Target, a molluscan sulfhydryl light chain: MSQLSEDQLAEVQETFNLFDQRGDGKIAAAQLGDVLRALGQNPTEIEVKKCGYASNPDARISFEVFIPILQTISKNRDHATFDDFVEGLKMFDKDQNGFITSAELRHILTSLGDRLSDEDVDQLFQGMEDSQGNINYEEFIKMVMNG

Starting design, a 94-residue minibinder: SSPFLSKKAQKALDILANNFAVPAFFLKRLKDVTDPDILDQAIEVLENYRDWYKEELEEVKAEGDPDNEVVIEVLKKLIEMHQDAIDELEKKKQ

The site is mostly helical. Binder helix 1 runs across the target's hydrophobic Pro68, Phe85 and Phe92 and pairs lysines with nearby aspartates. Helix 2 lies by target Lys50 and Ser62, and helix 3 by target Met91 and His107.

All structures and binding outcomes here are computed, with no experiment behind them. Each design modifies the working design, the best so far, and swaps carry forward only if they improve on it.

## Design 1: E44V/Y53F

Problem: In binder helix 2, Glu44 hydrogen-bonds to target Ser55 and Tyr53 grazes target Lys50. How does E44V/Y53F change predicted affinity?

Solution: It holds steady. Neither new residue keeps a stable contact, suggesting the old ones contribute little.

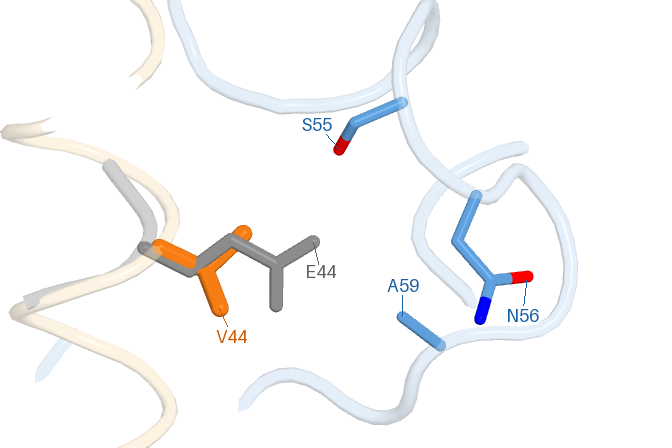
E44V near target Ser55, Asn56 and Ala59, with the old side chain gray, the new one orange and target residues blue. Each close-up shows one of several predicted models, with close polar atoms joined by dashes; the discussion ignores those that don't recur across predictions.

## Design 2: K8S

Problem: Lys8, in binder helix 1, salt-bridges to target Asp120 and touches Leu124. Is the K8S variant a stronger binder?

Solution: No, it is predicted to bind about as well. Serine keeps only Leu124, so the bridge looks dispensable.

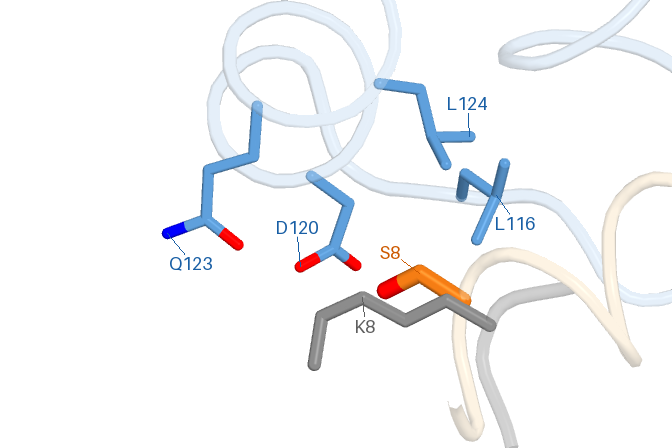
K8S beside target Asp120 and Leu124.

## Design 3: F25L/E44F

Problem: Binder Phe25 rests against target Pro68, Gln71, Thr72 and Ala80, while binder Glu44 bonds to target Ser55. F25L/E44F: keep, cut, or indifferent?

Solution: Indifferent; predicted binding is flat. Leucine retains only Gln71, and the new phenylalanine meets target Gly52 and Tyr53. Loss and gain may cancel.

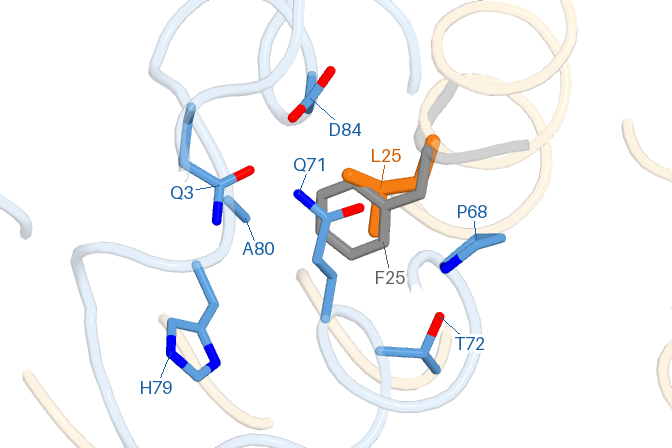
F25L among target Pro68, Gln71, Thr72 and Ala80.

## Design 4: K28H

Problem: Binder Lys28 hydrogen-bonds to target Thr81 and salt-bridges to Asp84. What impact does K28H have on binding?

Solution: Negligible, by prediction. Histidine only brushes target Gln3 and Asp84; competition from water may limit the lost bonds' value.

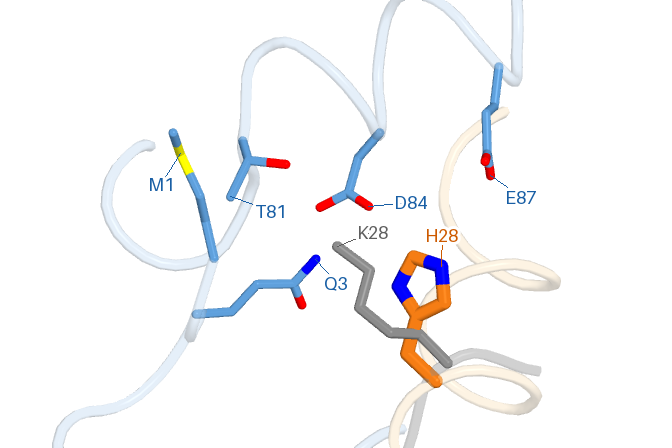
K28H near target Gln3, Thr81 and Asp84.

## Design 5: L5H/N48Y

Problem: Binder Leu5 has no stable partner, and Asn48 skims the target around Gly52. What is the predicted effect of L5H/N48Y?

Solution: Neutral. Histidine grazes target Leu124 and Gly147, while tyrosine settles against Lys49, Lys50 and Gly52 without evident benefit.

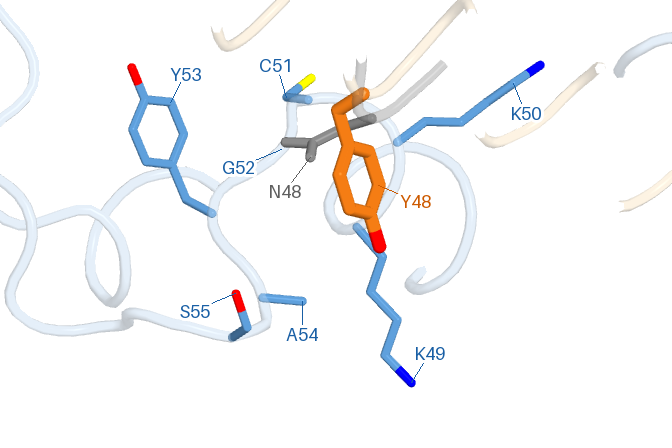
N48Y beside target Lys49, Lys50 and Gly52.

## Design 6: K11R/E80I

Problem: Binder Lys11 salt-bridges to target Asp114, bonds to Arg115's backbone and touches Leu116. Binder Glu80 meets target Met91. How does predicted affinity respond to K11R/E80I?

Solution: It stays level. Both replacements largely repeat the old contacts, which may be why, though arginine adds a bond to Asp114's backbone.

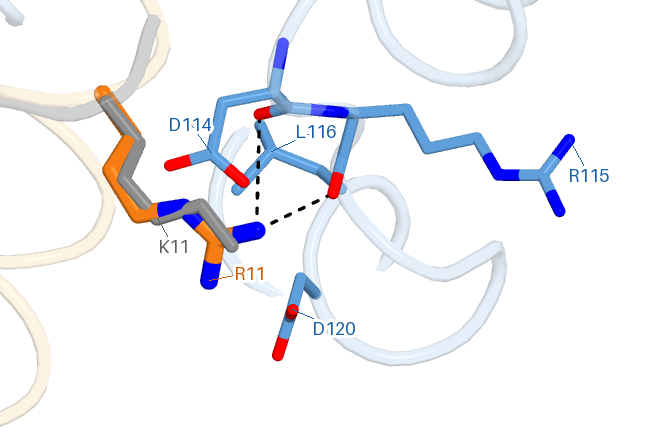
K11R with target Asp114, Arg115 and Leu116.

## Design 7: K11L/L16W

Problem: Binder Lys11 pairs with target Asp114, and binder Leu16 leans on target Phe85. Does K11L/L16W bind more strongly?

Solution: No, modelled binding is similar. Leucine meets target Gly113, and tryptophan reaches Gly88, Phe92, Ile108 and Leu112. The binder shifts and loses its Lys8 and Lys11 salt bridges, perhaps offsetting the new packing.

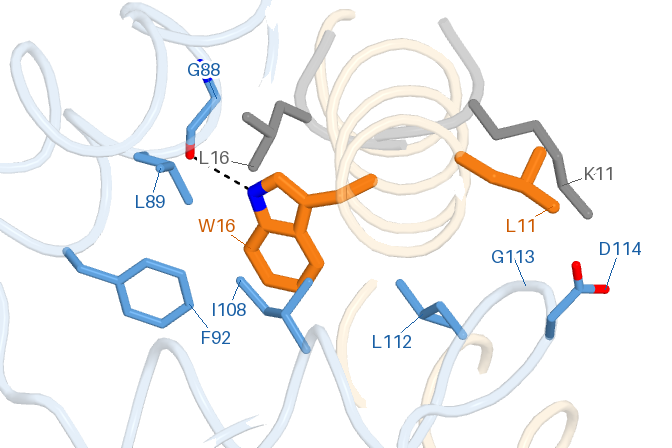
K11L/L16W among target Gly88, Phe92, Ile108 and Asp114.

## Design 8: A9Q

Problem: Binder Ala9 touches target Val144. What's the call on A9Q: keep, cut, or indifferent?

Solution: Indifferent; computed binding is flat. Glutamine also reaches target Gly147 and bonds to Met143's backbone, possibly just repaying the cost of immobilizing a flexible side chain.

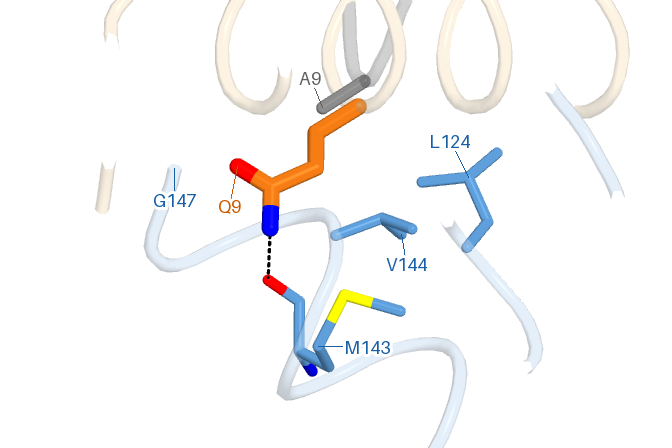
A9Q near target Met143, Val144 and Gly147.

## Design 9: K8A

Problem: Binder Lys8 lies against target Asp120 and Leu124. How would you describe the impact of K8A?

Solution: Negligible, the prediction suggests. Alanine touches both without a salt bridge, again implying the charge is optional.

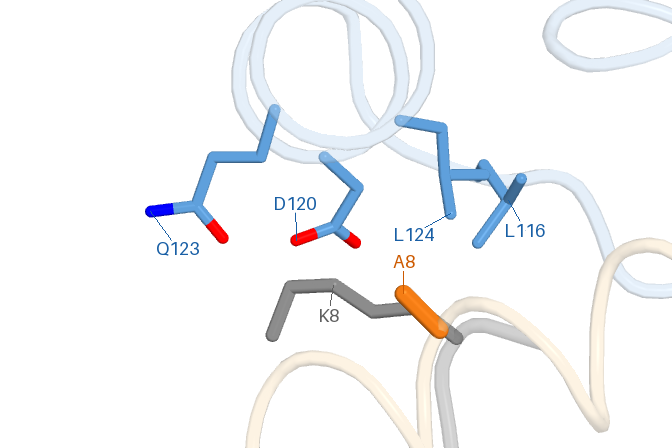
K8A beside target Asp120 and Leu124.

## Design 10: E44R

Problem: E44R reverses the charge of binder Glu44, the partner of target Ser55. What's its predicted effect?

Solution: Neutral. Arginine finds no lasting partner, consistent with a permissive position at the interface's edge.

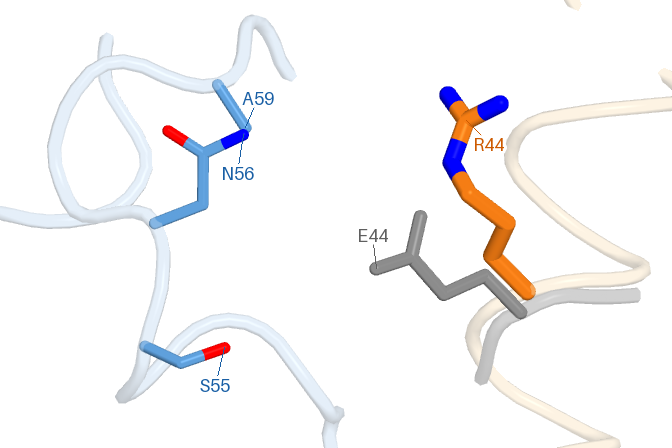
E44R near target Ser55, Asn56 and Ala59.

## Design 11: K11L/E44R

Problem: Binder Lys11 and Glu44 make polar contacts with target Asp114 and Ser55, respectively. What does K11L/E44R do to predicted affinity?

Solution: It hardly moves. Leucine lies against target Asp114 and Leu116, and arginine stays unengaged. This salt bridge also seems replaceable.

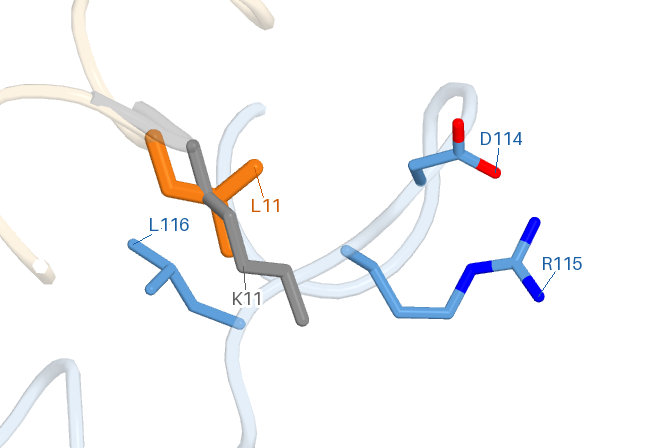
K11L with target Asp114, Arg115 and Leu116.

## Design 12: K8H

Problem: Binder Lys8 offers its charge to target Asp120. Is the K8H variant a stronger binder?

Solution: No, expected binding is about equal. Histidine hydrogen-bonds to target Asp120 and Gln123. Like serine and alanine, it keeps the Leu124 contact, which may suffice.

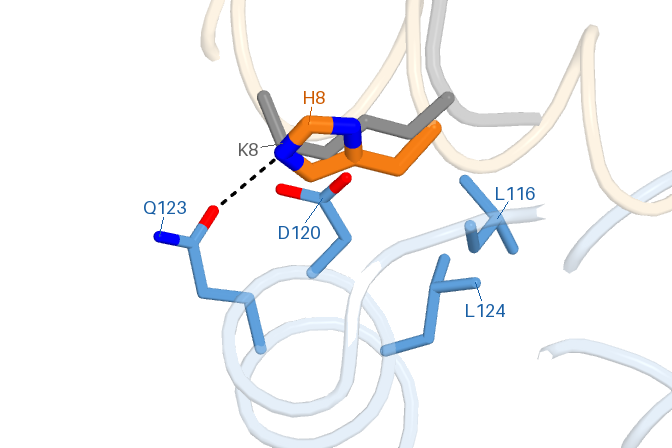
K8H beside target Asp120, Gln123 and Leu124.

## Design 13: Q41Y

Problem: Gln41, in binder helix 2, hydrogen-bonds to both the backbone and side chain of target Ser62. Q41Y: keep, cut, or indifferent?

Solution: Cut; predicted binding worsens. The variant cannot be placed reliably, so its contacts are unknown. A bulky ring plausibly cannot reproduce the amide's paired bonds. The starting sequence remains the working design.

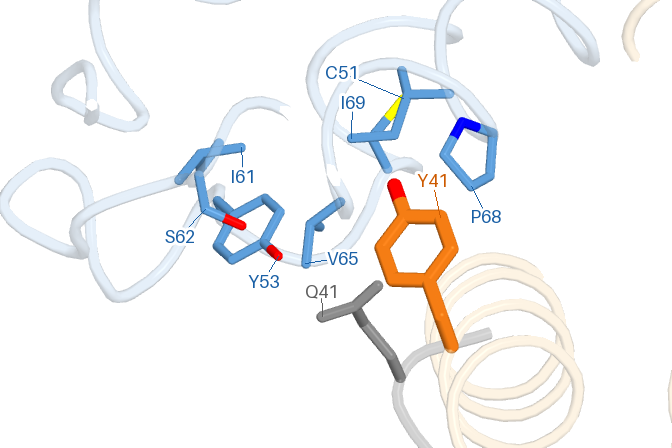
Q41Y near target Ile61, Ser62 and Val65.

## Design 14: A24V

Problem: Ala24, in binder helix 1, touches target Asp84. How would you describe the impact of A24V?

Solution: Strongly positive, by prediction. Valine spans target Asp84 and Glu87, and its branched side chain probably fills space against their carbon atoms. Elsewhere, binder Phe20 trades target Leu112 for Leu89, and binder Val70 and Val74 gain target Ala103 and Glu104, suggesting a better overall seating. A24V joins the working design.

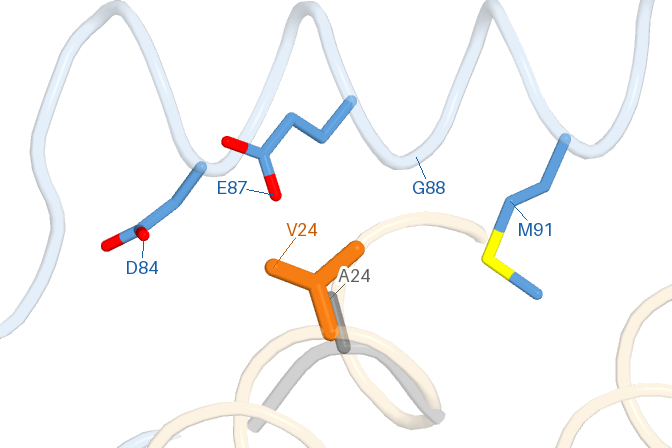
A24V beside target Asp84, Glu87 and Gly88.

## Design 15: F20V/V22T

Problem: In binder helix 1, Phe20 sits among target Gly88, Leu89, Phe92 and Ile108, while binder Val22 touches target Thr72. What is the predicted effect of F20V/V22T?

Solution: Positive, and by a wide margin. Val20 keeps the ring's partners with less bulk, Thr22 adds a hydrogen bond to Thr72, and binder Ala21 now reaches target Phe85. An easier fit, the added hydroxyl or both could be responsible, since neither swap is tested alone. Both enter the working design.

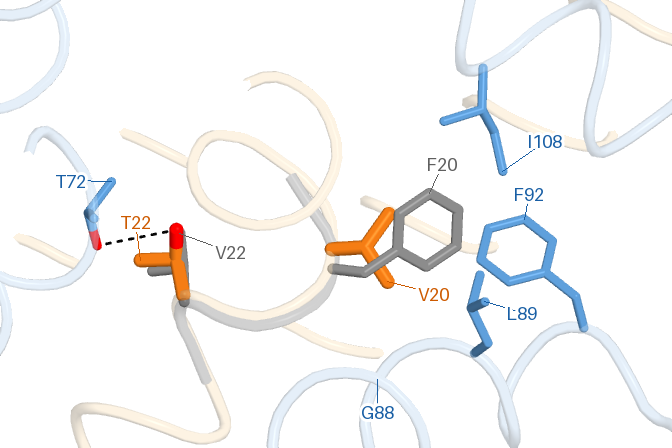
F20V/V22T among target Thr72, Leu89, Phe92 and Ile108.

## Design 16: E73M

Problem: Glu73, in binder helix 3, grazes target Glu104. How does E73M change predicted affinity?

Solution: It holds steady. Methionine's contact is equally faint, so there is probably little charge repulsion to relieve.

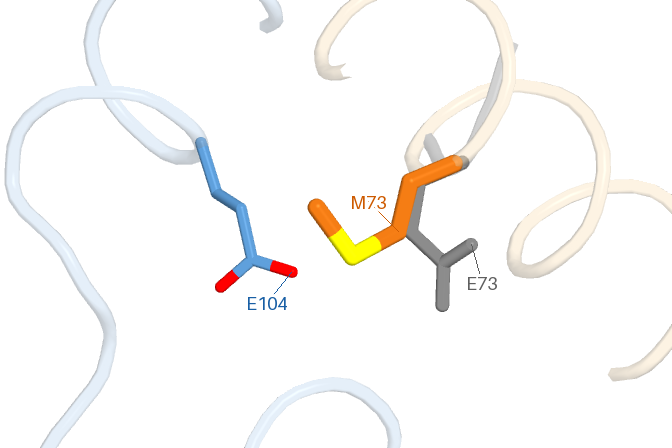
E73M near target Glu104.

## Design 17: L30V/L78Q

Problem: Binder Leu30 touches target Glu64, and binder Leu78 meets target Phe92 and Leu112. Is L30V/L78Q a stronger binder?

Solution: No, it is predicted to bind comparably. Valine loses contact and glutamine only skims Phe92. New hydrogen bonds elsewhere, to target Lys50 and the backbones of Arg60 and Asp114, may compensate.

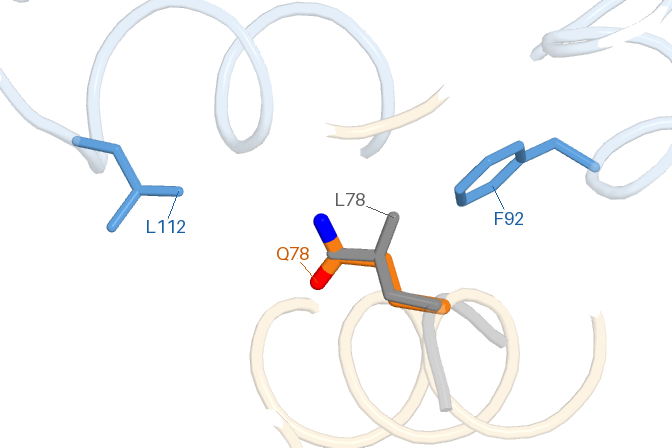
L78Q beside target Phe92 and Leu112.

## Design 18: F26L

Problem: Phe26, in binder helix 1, rests on target Pro68. Your call on F26L: keep, cut, or indifferent?

Solution: Cut; predicted binding worsens sharply. Leucine still touches Pro68, so the local contacts don't explain the drop. Aromatic rings stack well on proline, which leucine may fail to mimic. Binder Asn18 also loses its bond to target Thr72's backbone.

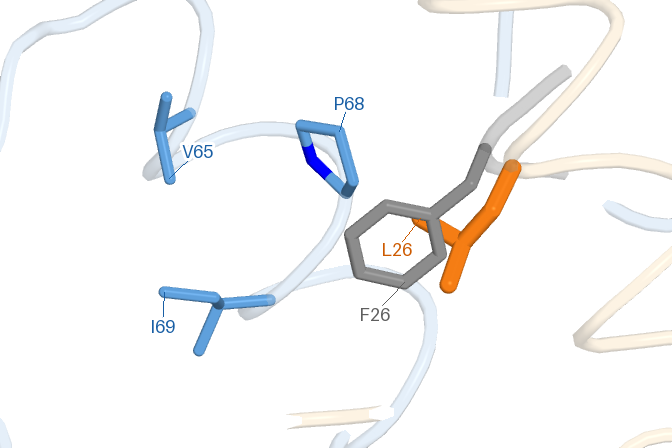
F26L near target Val65, Pro68 and Ile69.

## What this target wants

The best design overall, A24V/F20V/V22T, is predicted to bind far better than the start: SSPFLSKKAQKALDILANNVATPVFFLKRLKDVTDPDILDQAIEVLENYRDWYKEELEEVKAEGDPDNEVVIEVLKKLIEMHQDAIDELEKKKQ

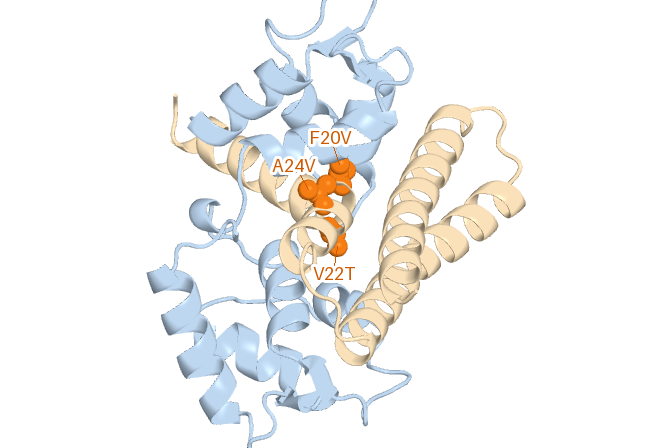
The final complex, with the target pale blue, the binder pale orange and side chains that differ from the start as orange spheres.

The predictions favor a close fit along binder helix 1: valine at 24 against target Asp84 and Glu87, and phenylalanine at 26 over target Pro68. They also favor, as a pair, a compact valine at 20 in the hydrophobic patch around target Phe92 and a threonine at 22 bonding to target Thr72. On helix 2, they favor keeping glutamine at 41 opposite target Ser62.

Binder positions 8, 11 and 44 accept varied chemistry, and extra contacts there bring no predicted gain. The swaps to avoid are tyrosine at 41 and, above all, leucine at 26.